User: How can a nanobody grip a site that mixes charged and polar side chains with hydrophobic patches? The target is a DUF6318 domain-containing protein from Geodermatophilaceae.

Target: MTRRWSLRLLACLGAGALVLTGCSEKQEASDALPSSSSAAPTEDELPPLGPEDMPMPEEARTQDAAGAEAFVRYYIDLINRTSTVMDAKPLRDLSDGCRDCDRIATNTEADGAAGHSYRGGEIEIASFPAPLLKESTASIALRINQAPLSVVDAAGQSIDGGSDAYTDLPAGIGLAWDASRSTWLMTDFTVG

Starting nanobody: QVQLVESGGGMVQPGGSLRLSCAASGFHFSRFPMSWVRRAPGKGPEWVSYIYSGGGSTSYADSVEGRFTISRDNAKNTLYLQMNSLKPEDTALYYCARWGHPLAPVLDYWGQGTQVTVSS

Modelled complex:
Amino acid sequence: MTRRWSLRLLACLGAGALVLTGCSEKQEASDALPSSSSAAPTEDELPPLGPEDMPMPEEARTQDAAGAEAFVRYYIDLINRTSTVMDAKPLRDLSDGCRDCDRIATNTEADGAAGHSYRGGEIEIASFPAPLLKESTASIALRINQAPLSVVDAAGQSIDGGSDAYTDLPAGIGLAWDASRSTWLMTDFTVG
Amino acid sequence: QVQLVESGGGMVQPGGSLRLSCAASGFHFSRFPMSWVRRAPGKGPEWVSYIYSGGGSTSYADSVEGRFTISRDNAKNTLYLQMNSLKPEDTALYYCARWGHPLAPVLDYWGQGTQVTVSS
């Protein structure tokens, strides 16, 4: 399957006197290769994505329903991280044309520049039905909860601009596959 | 009680201008990001413009960018939308709306709307 040692895999099983050696000659792609070293992650690993303290999981890096679900869960974790770290760059890097993603990032950047930070506001997925896949896109209709949020100034004082909890909100997610980075991108995050 | 009251709508000819206002009360206006949203006849809500609570960061829908300007006067608890070069497709009921907090993907309070009609 690989490029350089593309698999002298596994033909087996002629007939005749060699049948014994034929079976021993064949290779399930599993065993003949320098199995441990060819499984070495360095050559097969994708370049890392996401911030150093919360790297994107490899499960999110596949163009299928499982990858789409893993990416959405990861993006929501990035939103939740942004409220405590005040770093919105990953939200922009992993979205494309997502207006609400950009709004959240802009708010975070502006509040961070003002010396504000957030407490609470965690989004929790209440239900996650199977993604609907098309060629290079996916759509998901989630339900989410969001914990109460407080905005905190540089002195540690809570200021207006927060909210009570939101419960059981419908959320529409759109994704597009970016083959160049082997990742999904958020293209739509509509709640309400 | 949170209240948002829009005004300044009316009829104008294509190419005309209007300035919408939204008077806010019942909350600390300067701490909340705001938006204008519009609803054209027979259509659902369309986001128009956004302004950060401090007023320094704004954004616009592609259909209005370069023609509309959102602003706020936090001392007067008032949000504005200056609409220039109006087109018939700008005809809509225009709402002032508040974001619940910076991470909320939801507008939690809306005004009653003010009608803008662009026709000859």
């Amino acid at each position: 399957m690989t490029r350089r040692w593309s698999l002298r895999l596994l033909a087996c099983l002629g007939a005749g006197a060699l049948v014994l050696t034929g079976c021993s000659e064949k290779q399930e792609a599993s065993d003949a290769l320098p199995s441990s070293s060819s499984a070495a992650p360095t050559e097969d690993e994708l370049p890392p994505l996401g911030p150093e303290d919360m790297p994107m999981p490899e499960e999110a890096r596949t163009q299928d329903a499982a990858g789409a679900e893993a990416f959405v869960r990861y993006y929501i974790d990035l939103i939740n991280r942004t409220s405590t770290v005040m770093d919105a760059k990953p939200l922009r890097d992993l979205s494309d044309g997502c207006r609400d993603c950009d709004r959240i990032a802009t708010n975070t950047e502006a509040d961070g520049a003002a010396g504000h930070s957030y407490r609470g506001g965690e989004i929790e997925i209440a239900s996650f039905p199977a993604p609907l896949l098309k060629e290079s896109t996916a759509s998901i209709a989630l339900r989410i909860n969001q914990a109460p949020l407080s905005v905190v100034d540089a002195a540690g004082q809570s200021i207006d601009g927060g909210s009570d909890a939101y419960t059981d909100l419908p959320a529409g997610i759109g994704l597009a596959w970016d083959a160049s980075r082997s990742t999904w991108l958020m293209t739509d995050f509509t709640v309400g | 009680q949170v209240q948002l009251v829009e005004s300044g709508g009316g009829m104008v000819q294509p190419g005309g201008s209007l300035r919408l206002s939204c008077a806010a009360s019942g909350f600390h206006f300067s701490r909340f990001p705001m938006s204008w949203v519009r609803r054209a006849p027979g259509k659902g809500p369309e986001w128009v413009s956004y302004i950060y609570s401090g007023g320094g960061s704004t954004s616009y829908a592609d259909s209005v960018e370069g023609r509309f300007t959102i602003s706020r006067d936090n001392a007067k608890n008032t949000l504005y939308l200056q609409m220039n070069s109006l087109k018939p497709e700008d005809t809509a009921l225009y709402y002032c709306a508040r974001w619940g907090h910076p991470l909320a993907p939801v507008l939690d309070y809306w005004g009653q709307g003010t009608q803008v009609t662009v026709s000859s």

Expert: It has to cover the nonpolar surface while finding partners for the polar groups it buries. All structures and binding effects here are computed, coming from a prediction model's assessment of the interface rather than from measurement. Numbering is sequential along each chain, not by an antibody scheme. Each candidate is made from and compared with the incumbent, the best design so far.

User: What does Y52S do in CDR2?

Expert: Binder Y52 rests against target A110 and hydrogen-bonds to target D111. The candidate is inferior by the score, with no reliable pose. Serine keeps a hydroxyl but probably lacks the reach to use it.

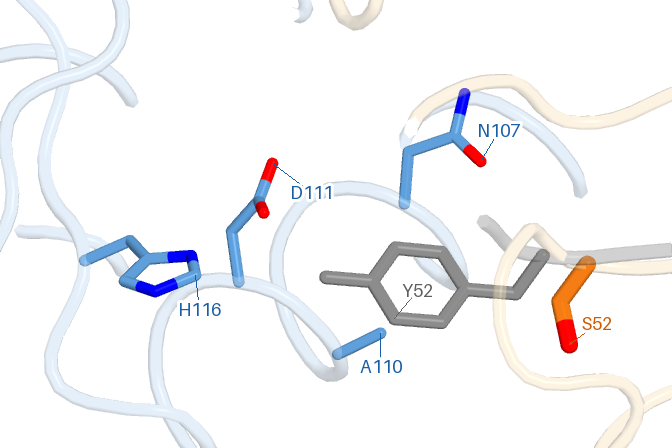
Y52S is shown near target N107, A110, D111 and H116, with the old side chain gray, the new one orange and target residues blue. These views use one predicted model apiece and draw its polar contacts as dashes; only those that persist from model to model count as bonds in the text.

User: And G100A in CDR3?

Expert: Binder G100 only grazes target G161, G162, S163 and Y166. Alanine is inferior by the score, and its placement is uncertain. The loop may need glycine's backbone freedom, or lack room for a methyl group.

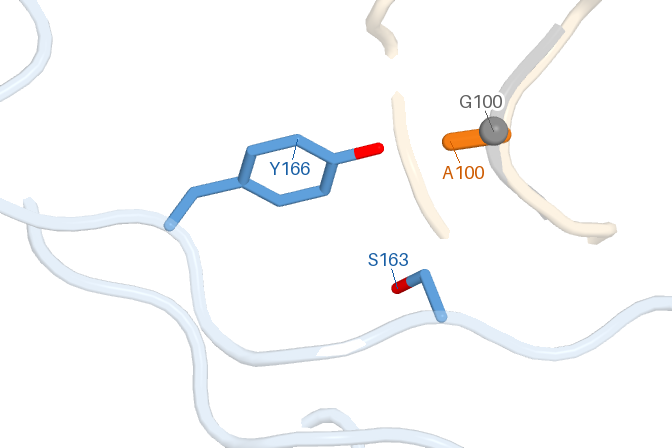
G100A is overlaid on the incumbent's pose beside target S163 and Y166.

User: How does Y50V fare?

Expert: In CDR2, Y50 lies against target R103 and hydrogen-bonds to target N107. By the score, valine is inferior. No dependable pose emerges, but this short side chain cannot make that hydrogen bond and probably covers less of the arginine.

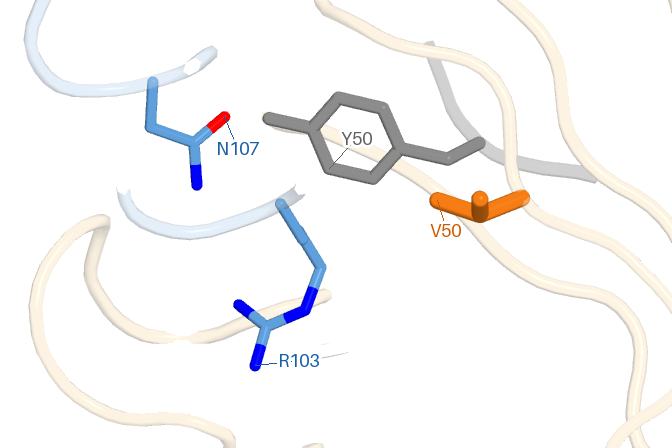
Y50V is shown with target R103 and N107.

User: What about L103Y in CDR3?

Expert: Binder L103 nestles against target S83, Y118 and L149, while its backbone hydrogen-bonds to target Q146. This mutation is inferior by the score and leaves the binding geometry unresolved. Tyrosine may be too bulky or polar for the space.

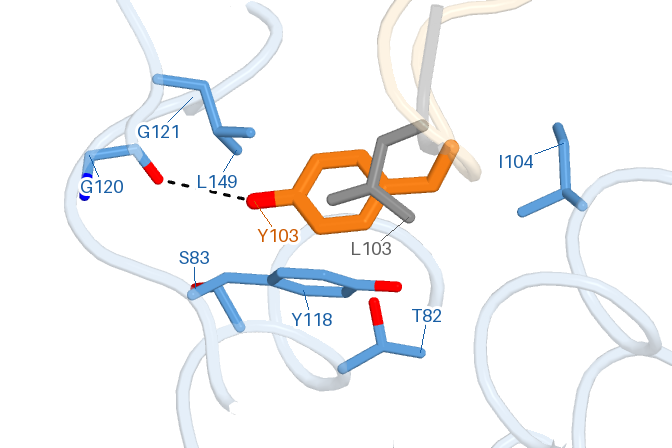
L103Y appears among target T82, S83, I104, Y118 and L149.

User: And L103V?

Expert: It replaces the same leucine beside target S83, Y118 and L149. Valine is also inferior by the score, again without a trustworthy pose. Hydrophobicity alone seems insufficient, so leucine's length and shape probably matter.

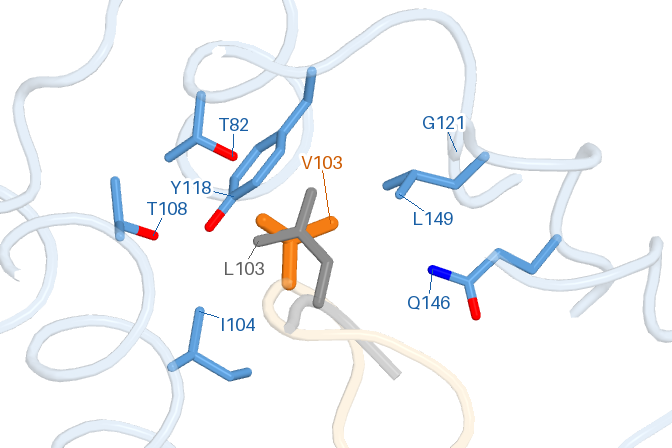
L103V is shown with target I104, Y118, Q146 and L149.

User: What happens with R31E in CDR1?

Expert: Binder R31 touches I159 and D160 in a target loop. The candidate is far inferior by the score. Its contacts cannot be read with confidence, but repulsion between glutamate and target D160 is a plausible cause.

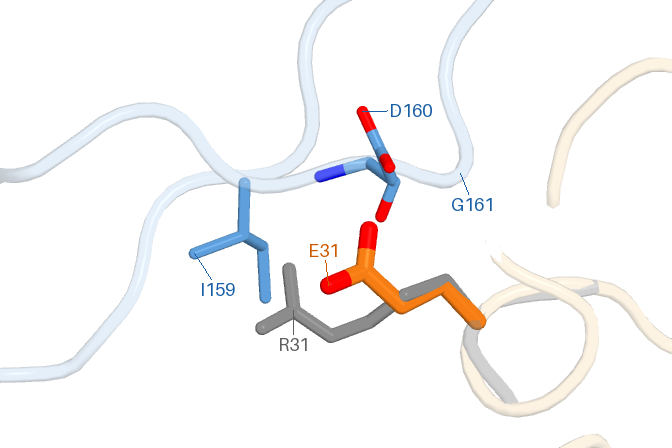
R31E is overlaid on the incumbent's pose near target I159, D160 and G161.

User: How about Y50R?

Expert: This exchanges the tyrosine that meets target R103 and N107. Arginine is inferior by the score and yields no reliable pose. Like valine, it lacks the aromatic ring, which may be the shared problem, and it could also repel target R103.

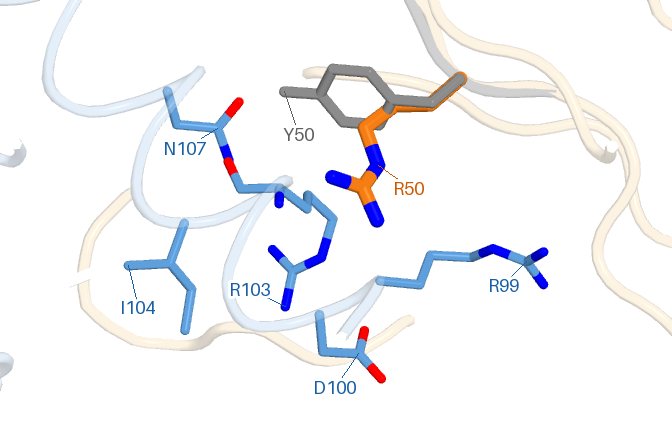
Y50R is overlaid on the incumbent's pose near target R99, D100, R103 and N107.

User: What does L103W give?

Expert: The leucine against target S83, Y118 and L149 becomes tryptophan. The result is far inferior by the score, with no settled arrangement. Since both smaller and larger replacements lose ground, this space probably fits leucine closely.

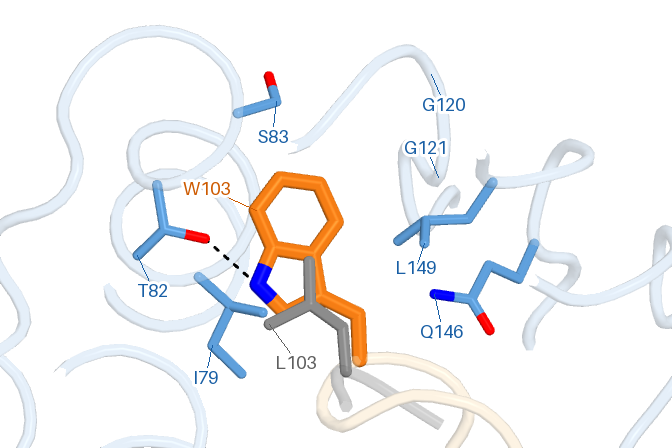
L103W is shown among target I79, T82, S83, Q146 and L149.

User: And F32P?

Expert: F32 in CDR1 leans on target G161. Proline is inferior by the score, and the pose is uncertain. It removes a flat ring suited to lying over glycine and may distort the binder's loop.

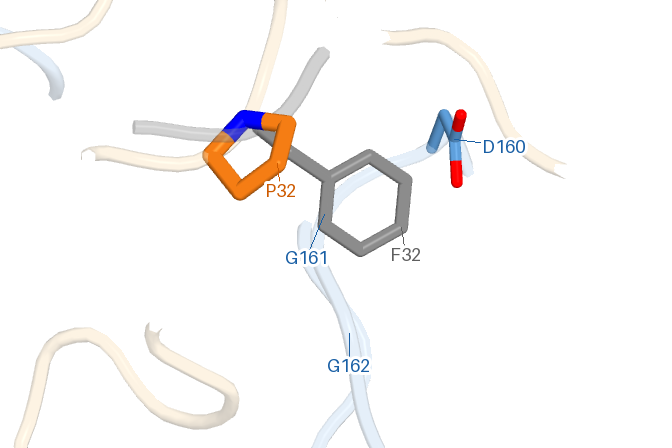
F32P appears beside target D160, G161 and G162.

User: What about D108L?

Expert: D108 in CDR3 only brushes target Y166. By the score, the candidate is far inferior, and it has no dependable pose. That faint contact does not explain so large a loss, though aspartate might help shape CDR3.

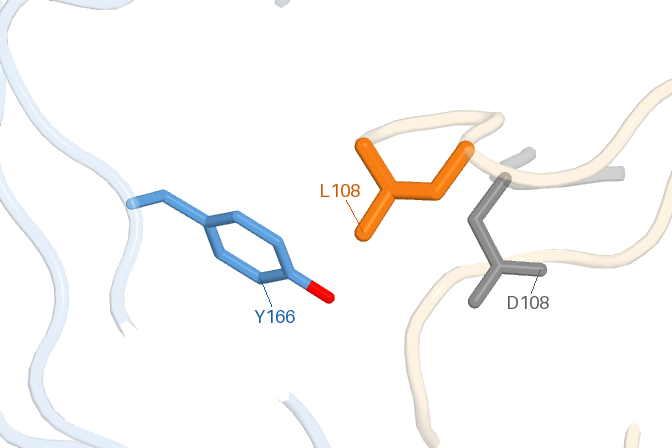
D108L is shown with target Y166.

User: How does P105L fare?

Expert: P105 in CDR3 sits against F189 and V191 on a target strand. Leucine is superior by the score, and this candidate becomes the incumbent. L105 keeps both contacts, while binder V106 gains one with target L169. A longer, more flexible residue probably fits this hydrophobic patch better.

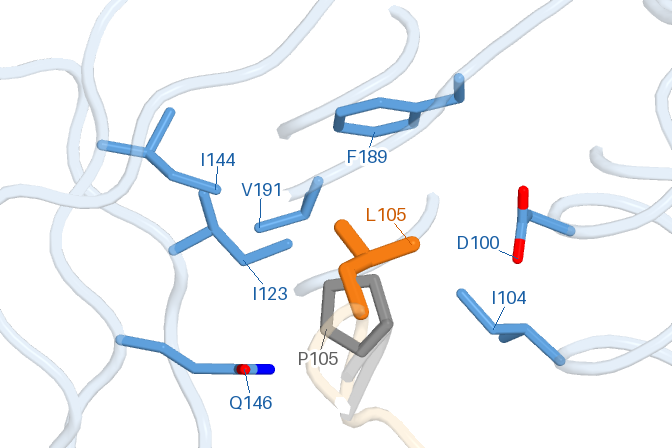
P105L is shown among target I104, I123, I144, Q146, F189 and V191.

User: What does Y50V do with L105 in place?

Expert: Binder Y50 still meets target R103 and hydrogen-bonds to target N107. Against the new incumbent, valine is far inferior by the score. V50 makes no consistent target contact, and binder Y52 loses its contact with target A110. This suggests that Y50 also helps position the neighbouring tyrosine.

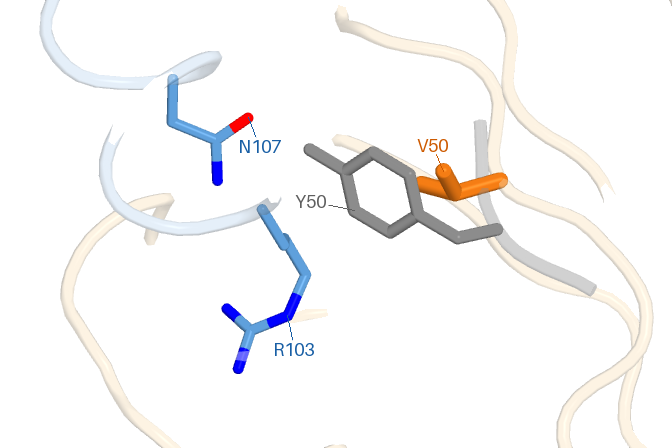
Y50V appears beside target R103 and N107.

User: And P33S in CDR1?

Expert: Binder P33 makes only glancing contact with target N107. The mutation is superior by the score and is carried forward with P105L. Serine's contact there is just as light, but binder L105 gains a backbone hydrogen bond to target Q146. Removing proline's constraint may let the loops settle differently, although the local contacts offer no clear explanation.

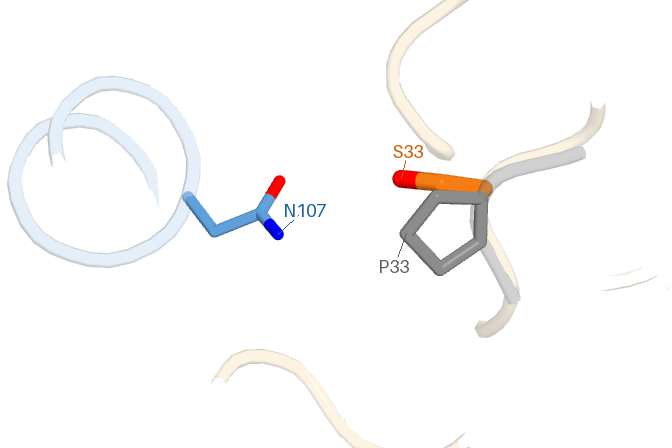
P33S is shown with target N107.

User: What happens with S57I?

Expert: S57 in CDR2 hardly reaches target T106. By the score, isoleucine is superior, so it joins the incumbent. I57 now presses against that threonine, while the backbone bond from binder L105 to target Q146 disappears. Added nonpolar contact, perhaps with threonine's methyl group, probably outweighs that loss.

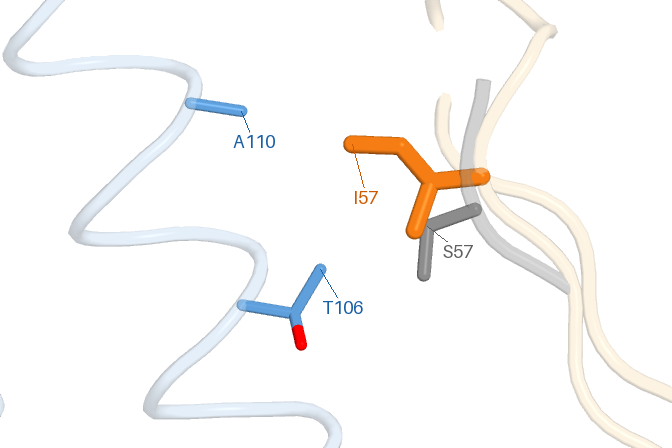
S57I appears near target T106 and A110.

User: How about R31T?

Expert: In the incumbent, R31 lies against target D160 and hydrogen-bonds to its backbone. Threonine is far inferior by the score, so arginine stays. T31 still touches the aspartate but lacks the hydrogen bond. Binder H101 gains contact with target Y166, while binder V106 and D108 lose theirs with target V191 and Y166, respectively. Together with R31E, this suggests that arginine's reach and positive charge help seat the binder.

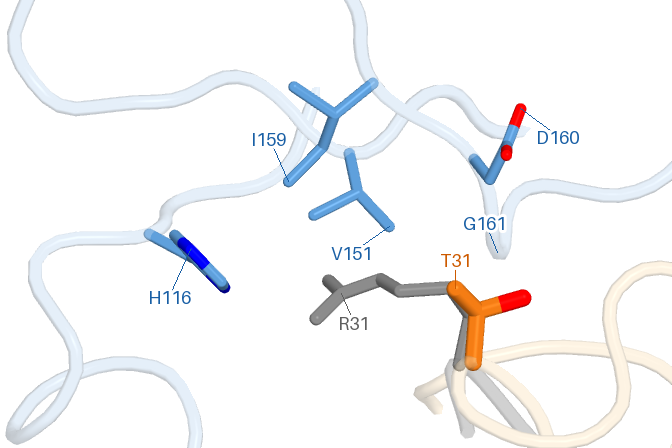
R31T is shown with target H116, V151, I159, D160 and G161.

User: Which design comes out best overall?

Expert: P33S+S57I+P105L, which is far superior to the start by the score and has a confidently predicted interface.

Its sequence: QVQLVESGGGMVQPGGSLRLSCAASGFHFSRFSMSWVRRAPGKGPEWVSYIYSGGGITSYADSVEGRFTISRDNAKNTLYLQMNSLKPEDTALYYCARWGHPLALVLDYWGQGTQVTVSS

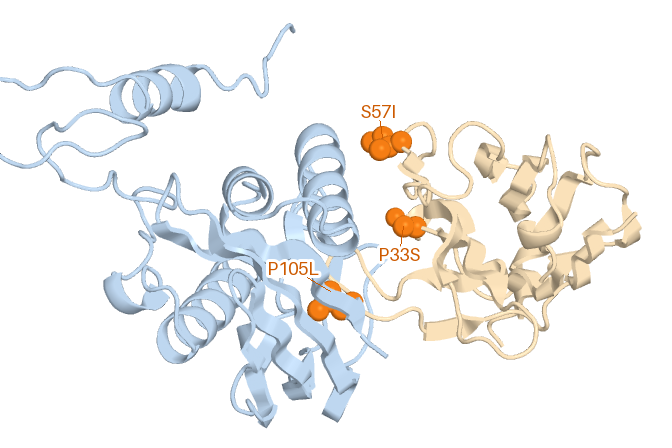
The whole complex shows the target in pale blue, the binder in pale orange and the side chains of P33S+S57I+P105L as orange spheres.

User: What does this target want from a binder?

Expert: The predictions favor aliphatic side chains of the right size in CDR3: leucine at 103 against target Y118 and L149, and leucine at 105 against target I104, F189 and V191. The backbones of binder P102, L103 and A104 add hydrogen bonds to target N107, Q146 and R103, respectively.

Along the target's helical face, they favor tyrosines at binder 50 and 52, which both cover surface and hydrogen-bond to target N107 and D111. Isoleucine at binder 57 suits target T106, and serine at binder 33 hydrogen-bonds to target N107 in the final model. The target loop around D160 and G161 is best met by binder R31 and F32. Binder G100 and D108 are also worth keeping, the latter hydrogen-bonding to target Y166 in the final model.

For predicted binding, avoid an acidic or short residue at binder 31, proline at 32, loss of either CDR2 tyrosine at the interface, and valine or aromatic rings at 103. A residue that scarcely touches the target is not necessarily free to change.